Side chains at a nanobody–toxin interface

The starting design is a nanobody (VHH) of 122 residues, set against a Sphingomonas toxin of the RelE/ParE family, from a type II toxin-antitoxin system. The target sequence may represent just one domain of that protein. All structures and binding changes here are computed, and none has been confirmed by measurement.

Target: MAIVSWSIAASVELQAIIDFIDLSDSPAADRLGRRLAAAARSLDTFPNRGCEIAPGIRQLSVVYPYLIRYRVAGDRFEILSVRHGARDEDG

Starting design: QVQLQESGGGLVQAGGSLRLSCAASGNTSGYKDKGWYRQAPGKEREFVAGIVGNVALVYADSVKGRFTISRDNAKNTVYLQMNSLKPEDTAVYYCAVGRRNTIFNPGALPYWGQGTQVTVSS

Structure prediction before any mutation:
């Protein structure tokens, strides 16, 4: 059984995203949290779902507009970051 | 109000395993952050593992690959499976629960268990 864990940095980023939405719409914040967690858990079954963006580093974009970066080490997956895709475009 | 009770601690030889349980009672619905902490004699309490925002599993570097946090929502219980135990894992283990943004600030966590001793002999 594969193990998916979150770095401290990624968990802080997740909390920031969820807390921002929670200010105005707590049910939407809860739904987003569950979708991001489900996307991360899907790596157990679909480890190549993300695109490789650097050696050993992949990016999962199935929860628009959020990007999940993760590392694969054997049967372990570590979530390294979660961020809003529009912020990466610097635009 | 929430009450937490740890169990499952004990004495084990190095390389062994223990499973800690943290049973919660009372109204826990608003407390989405859950964590395990430990304090060795003469040291500050340190984060071990947590569930952040009800969804993200986080581990201290010193325990990654050896410890696994999980939960059973029906029993309102959080678990810490500790494998490949080392003498440096000897400590009193505490569970705590809190609201979002509190798990990495133990001074802000409102509810703590009383602790369970884990002793790992060489």
């Amino acid at each position: 059984m594969a193990i998916v864990s979150w770095s401290i940095a990624a968990s802080v980023e997740l909390q920031a995203i969820i807390d921002f939405i929670d200010l105005s719409d707590s049910p939407a914040a809860d739904r987003l949290g569950r979708r991001l967690a489900a996307a991360a858990r899907s790596l157990d079954t679909f480890p190549n779902r993300g695109c490789e963006i650097a050696p050993g580093i992949r990016q999962l974009s199935v929860v628009y507009p959020y990007l999940i970066r993760y590392r694969v080490a054997g049967d372990r997956f570590e979530i390294l970051s979660v961020r809003h895709g529009a912020r990466d475009e610097d635009g | 109000q929430v009450q937490l009770q740890e169990s499952g601690g004990g004495l084990v030889q190095a390389g062994g395993s223990l499973r800690l349980s943290c049973a919660a009672s009372g109204n826990t619905s608003g407390y989405k952050d859950k964590g395990w902490y430990r304090q060795a004699p003469g040291k500050e309490r340190e984060f071990v593992a947590g569930i952040v925002g009800n969804v993200a599993l986080v581990y201290a570097d010193s325990v990654k690959g050896r410890f696994t946090i999980s939960r059973d929502n029906a029993k309102n219980t959080v678990y810490l499976q500790m494998n490949s135990l080392k003498p440096e894992d000897t400590a009193v283990y505490y569970c705590a629960v809190g609201r979002r943004n509190t798990i990495f600030n133990p001074g802000a966590l409102p509810y703590w268990g009383q602790g369970t001793q884990v002793t790992v002999s060489s």

Residues are numbered sequentially along each chain, without an antibody numbering scheme. The binder sits across a target strand and the neighbouring helices. In CDR2, L57 hydrogen-bonds backbone to backbone with the target's W6, while A56 rests against W6 and Y59 against S5. Toward the helices, the binder's V52 meets the target's S11 and Q15, and V55 meets A37.

In CDR3, F104 lies against the target's I8, N101 hydrogen-bonds to D19, and R100 leans on I18 while forming salt bridges with D22 and D30. The binder's K32, in CDR1, also pairs with D30, and its framework residue K64 pairs with the target's E78.

Each round makes one mutation in the binder and compares the result with the parent sequence, meaning the best design so far.

Round 1. With V55→F in CDR2, the binder is predicted to outperform the parent sequence by a wide margin. Valine reaches only the target's A37, whereas phenylalanine spreads across G33, R34 and A37. Glycine and alanine leave room on a helix surface, and a flat ring probably fills it better than a short branched side chain. The binder's V58 also gains contact with the target's W6, while the salt bridge from K32 to the target's D30 is lost. F55 is carried forward.

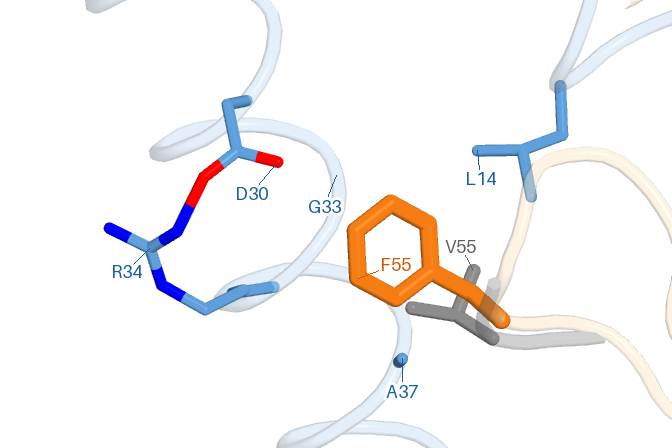
V55→F near target residues L14, D30, G33, R34 and A37, with the old side chain gray, the new one orange and the target's residues blue. Each close-up shows one of several predicted models, with close polar atoms joined by dashes; some don't hold up in repeat predictions, and the text doesn't count them.

Round 2. Following N101→E in CDR3, the modelled complex is less stable. Asparagine hydrogen-bonds to the target's D19, but glutamate only grazes Q15. An amide can donate a hydrogen bond to aspartate, which a charged carboxylate cannot, so the loss of that pairing is a plausible cause. N101 stays.

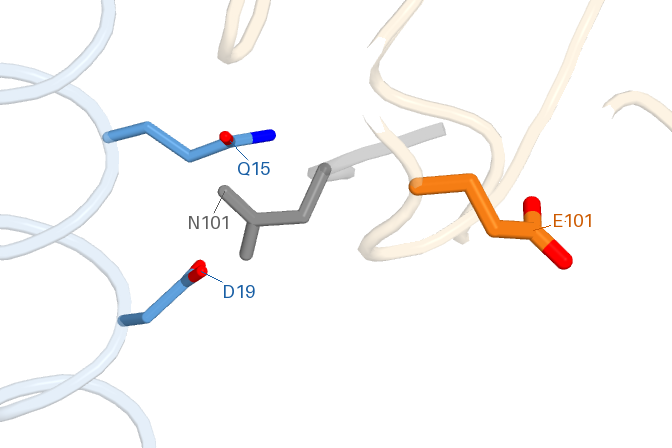
N101→E with the target's Q15 and D19.

Round 3. The F104→H variant is set against the parent sequence, and its predicted binding is far inferior. This CDR3 position still contacts the target's I8, and histidine adds a hydrogen bond to S11. Elsewhere, the binder's V58 loses the target's W6, and N101 loses its bond to D19. The smaller, more polar ring is probably a poorer partner for isoleucine, and a new hydrogen bond need not repay that cost.

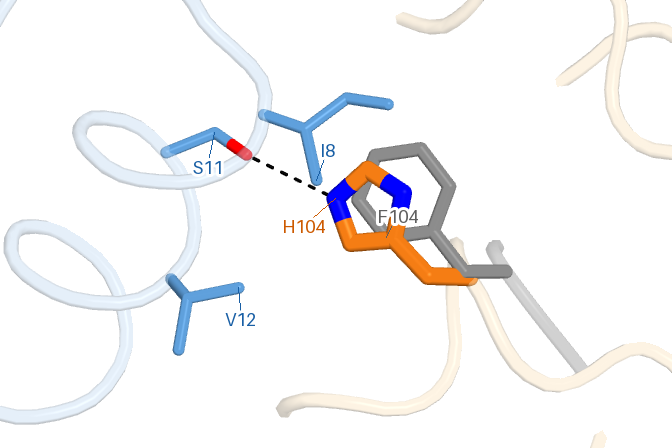
F104→H with the target's I8, S11 and V12.

Round 4. Swapped into the parent sequence, V58→I severely impairs predicted binding. In the parent, this CDR2 valine sits against the target's W6 and I8. The variant cannot be placed reliably on the target, so there are no new contacts to interpret. Isoleucine is only one carbon larger, which may mean that the space is tight, although no dependable structure shows a clash.

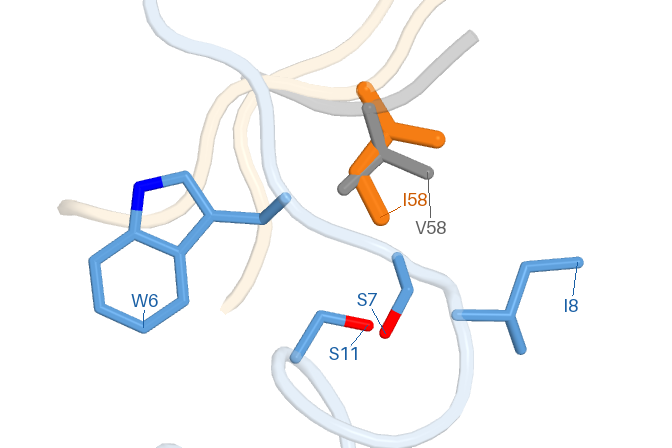
V58→I with the target's W6, S7, I8 and S11.

Round 5. Incorporating D33→K in CDR1 is expected to reduce affinity sharply. The binder's aspartate hydrogen-bonds to the target's Q15, and with lysine no trustworthy binding arrangement emerges. The mutation reverses the charge, removes a hydrogen-bond acceptor and makes a run of lysines from K32 to K34 in the binder. Any of these could contribute.

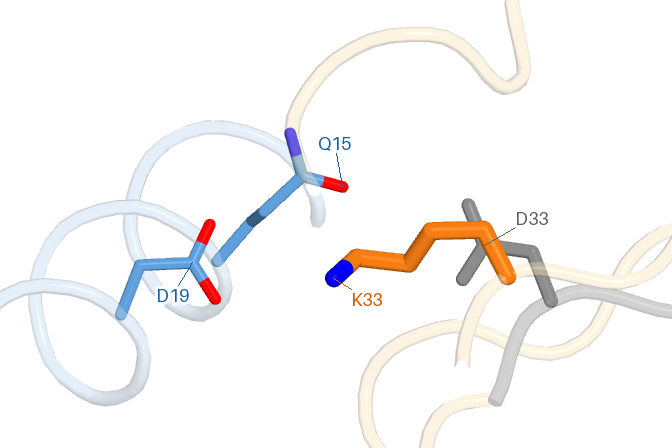
D33→K with the target's Q15 and D19.

Round 6. With N101→L, the binder falls far short of the parent sequence in the prediction. Leucine lies against the target's V12 and Q15 but cannot hydrogen-bond to D19. It is close to asparagine in size, so the comparison suggests that polar chemistry matters more here than added nonpolar contact.

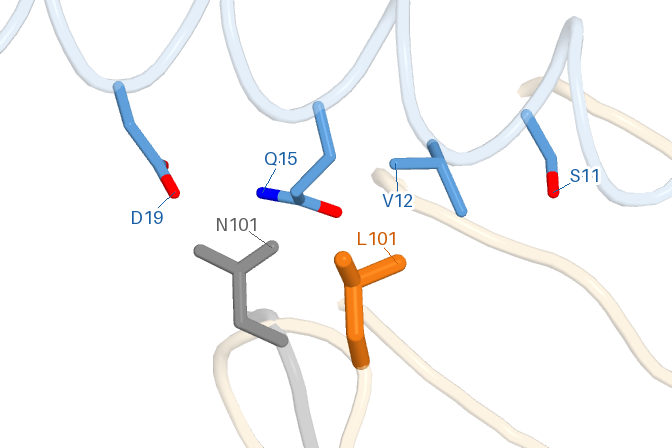
N101→L with the target's S11, V12, Q15 and D19.

Round 7. Following R100→E in CDR3, the complex is computed to be much less stable. In the current parent, arginine runs along the target's Q15 and forms a salt bridge with D19. Glutamate instead puts a negative charge close to D19, and the neighbouring N101 loses its bond to that residue too. The binder's A56 gains contact with the target's S11, but turning attraction into repulsion probably dominates.

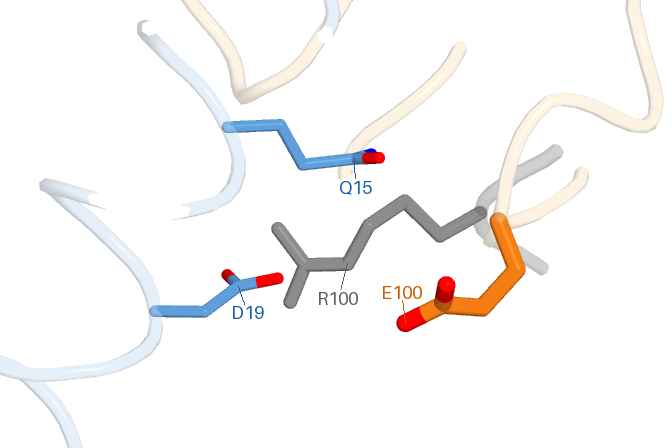
R100→E with the target's Q15 and D19, the old binder laid onto the new pose.

Round 8. Compared with the parent sequence, the V58→N variant shows far weaker predicted binding. Asparagine trades valine's nonpolar contacts with the target's W6 and I8 for a hydrogen bond to the W6 backbone. The rest of the interface shifts: the binder's K32 pairs with the target's D22, A56 meets S11 and N101 meets V12, while the K64–E78 salt bridge and the N101–D19 bond disappear. Taken with round 4, this suggests that position 58 is sensitive to both shape and polarity.

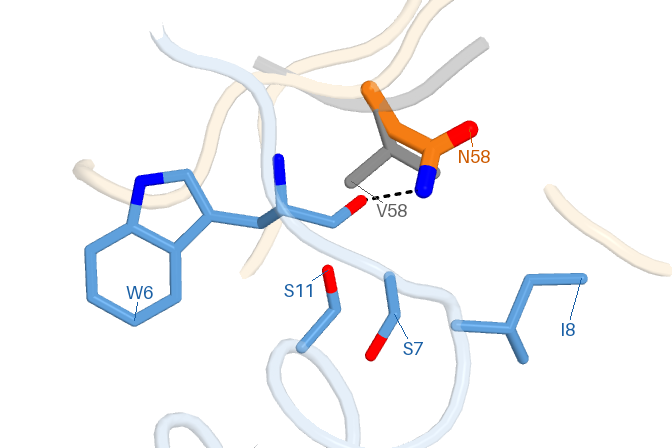
V58→N with the target's W6, S7, I8 and S11.

Round 9. Introduced into the parent sequence, F104→D greatly weakens modelled binding. Aspartate still touches the target's I8, but offers a small charged group in place of a broad nonpolar ring. As with histidine, the binder's V58 loses the target's W6 and N101 loses D19, although K32 gains a salt bridge with D22 and A56 reaches S11. The likely difficulty is that a carboxylate gives up water beside isoleucine and receives little in return.

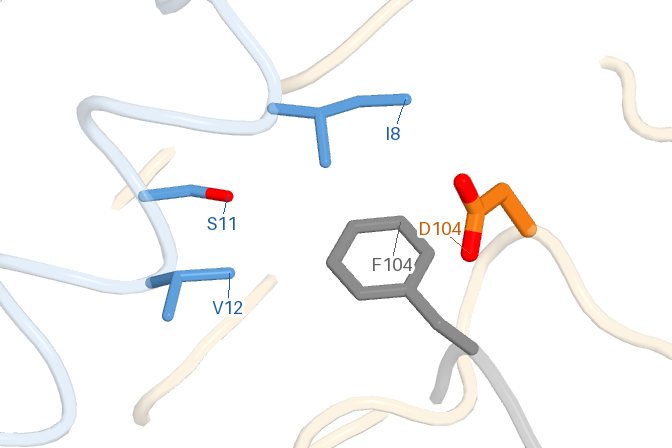
F104→D with the target's I8, S11 and V12.

Round 10. Incorporating K34→M in CDR1 is predicted to lower affinity substantially. Neither lysine nor methionine makes a lasting contact with the target, so the contacts do not explain this result. The binder's K34 might support the loop shapes or contribute a useful charge near an acidic surface, but both ideas are conjecture.

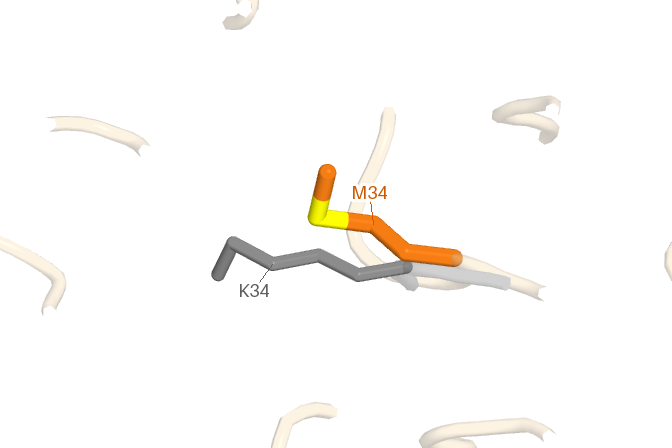
K34→M, with no target residue close enough to be drawn.

Round 11. With D33→T, the binder is expected to perform far worse than the parent sequence. As in round 5, the aspartate that bonds to the target's Q15 is gone and the variant finds no dependable placement. Threonine is small and neutral, so lysine's length and positive charge cannot be the whole explanation at this position. The aspartate itself seems to matter, perhaps through that hydrogen bond.

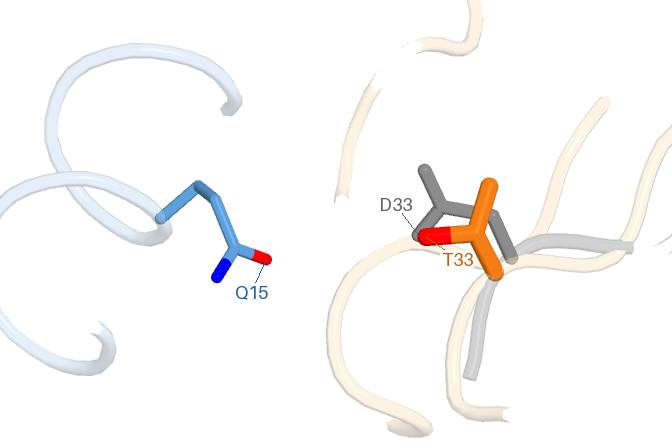
D33→T with the target's Q15.

Round 12. Following F104→M, the predicted complex is much less stable. Methionine keeps the contact with the target's I8, and nothing else changes visibly, so the contacts alone do not account for the drop. Since histidine, aspartate and now a nonpolar chain all fare badly, the position probably needs phenylalanine's combination of breadth, rigidity and hydrophobicity.

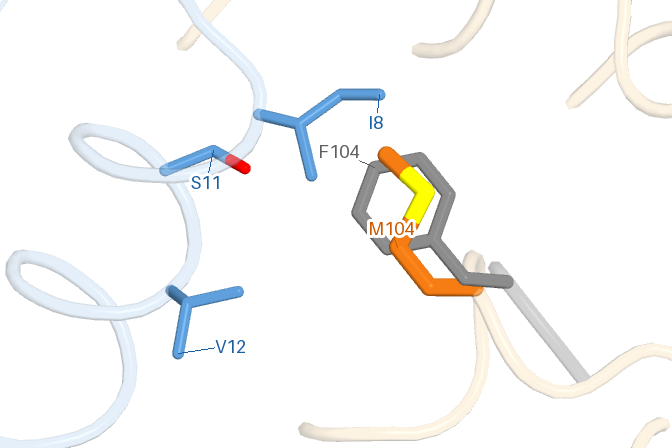
F104→M with the target's I8, S11 and V12.

Round 13. The Y59→Q variant is set against the parent sequence, and its computed binding is about the same. Tyrosine, in CDR2, rests against the target's S5, while glutamine only brushes S5 and W6. The binder's K64 also makes closer contact with the target's E78. The ring apparently contributes little that cannot be replaced, but with no clear gain the parent keeps Y59.

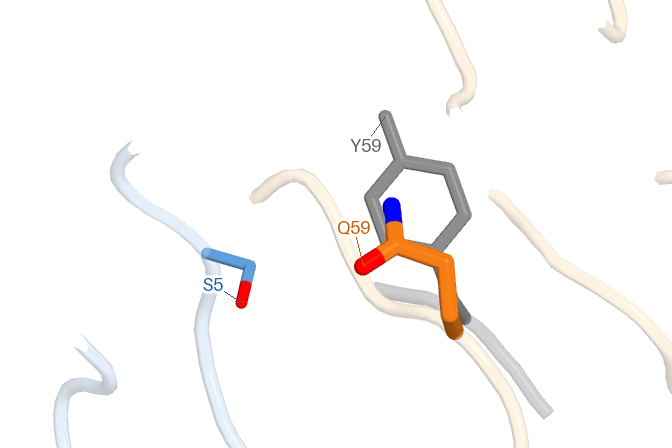
Y59→Q with the target's S5.

Round 14. Swapped into the parent sequence, N101→T impairs predicted binding. Threonine makes only slight contact with the target's Q15 and no bond to D19. The binder's R100 also loses its salt bridge with D19, and V58 loses the target's W6. A hydroxyl can donate a hydrogen bond, but this one may lack the reach. Glutamate, leucine and threonine all forfeit the D19 bond and all fare worse, which supports its importance.

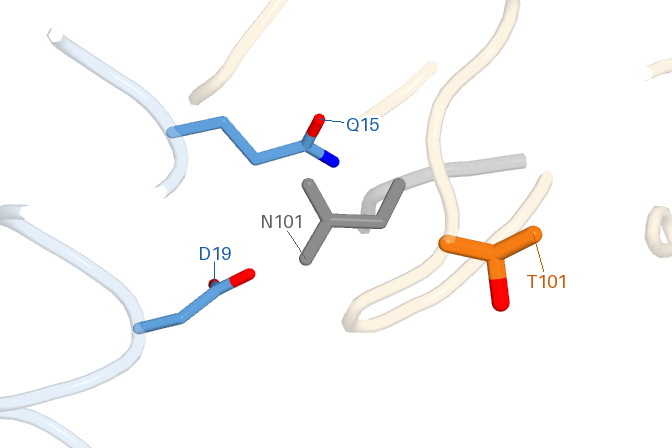
N101→T with the target's Q15 and D19.

Round 15. Incorporating L57→T in CDR2 is expected to cut affinity heavily. The backbone hydrogen bond with the target's W6 survives, and threonine adds a bond to the backbone of V4. Away from the mutation, the binder's N101 loses its bond to the target's D19. The local contacts do not explain so large a decline, though leucine's nonpolar bulk may help to seat the loop.

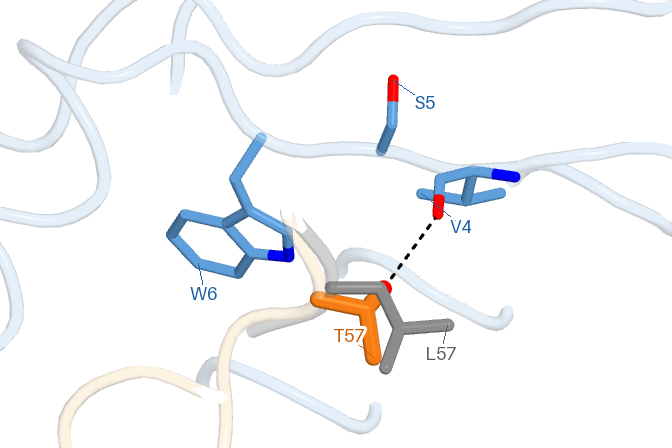
L57→T with the target's V4, S5 and W6.

Round 16. With G53→N in CDR2, the binder is predicted to outperform the parent sequence. Glycine just skims the target's Q15, and asparagine lightly touches L14, I18 and G33. The more telling changes lie nearby: the binder's F55 gains the target's W6 and L14 while leaving R34, and K32 recovers its salt bridge with D30. The binder's V58 loses W6, so that contact appears dispensable. Asparagine may therefore help indirectly, by settling the loop so that F55 reaches more nonpolar surface. N53 is carried forward.

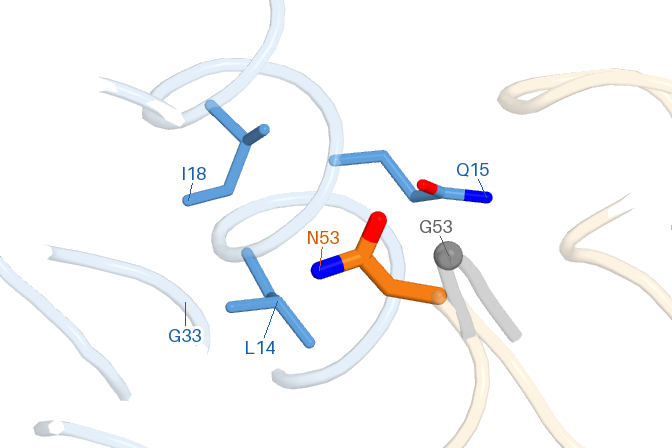
G53→N with the target's L14, Q15, I18 and G33.

The best design overall combines V55→F and G53→N. It is predicted to bind far better than the starting design, and its modelled interface carries moderate confidence.

Final design: QVQLQESGGGLVQAGGSLRLSCAASGNTSGYKDKGWYRQAPGKEREFVAGIVNNFALVYADSVKGRFTISRDNAKNTVYLQMNSLKPEDTAVYYCAVGRRNTIFNPGALPYWGQGTQVTVSS

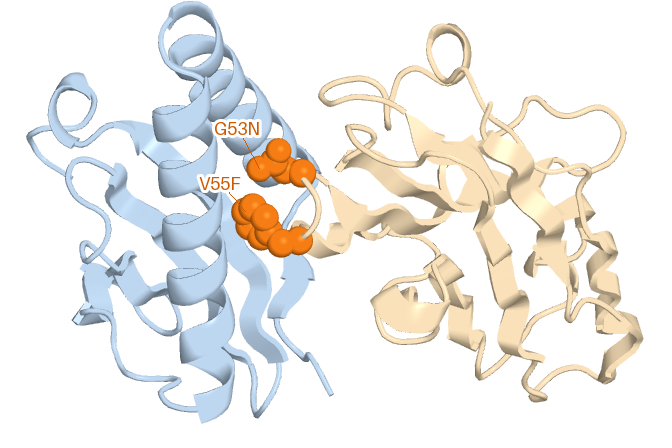
The whole final complex, with the target pale blue, the binder pale orange and the side chains that differ from the start shown as orange spheres.

Against this target, the predictions favor a well-fitted nonpolar centre. An aromatic ring at binder position 55 covers the target's W6, L14, G33, L36 and A37, apparently helped by asparagine at 53. The binder's F104 covers the target's I8 and V12, and V58 meets I8. Leucine is preferred to threonine at 57, where the backbone pairs with the target's W6.

Around that centre, the predictions favor partners for the target's acidic and polar residues: R100 for D19 and D22, N101 for D19, and D33, which bonds to Q15 in the earlier parent. The binder's K34 is worth keeping despite its lack of steady contact. The final model also pairs the binder's K32 with D30 and K64 with E78, though neither lysine is tested by mutation. Position 59 accepts either tyrosine or glutamine.

The predictions argue against negative charge at binder positions 100 and 101, a larger or polar residue at 58, and a polar or flexible substitute for F104. They also warn against trading nonpolar bulk for a hydrogen bond, since H104, N58 and T57 each add such a bond and each is predicted to bind far more weakly.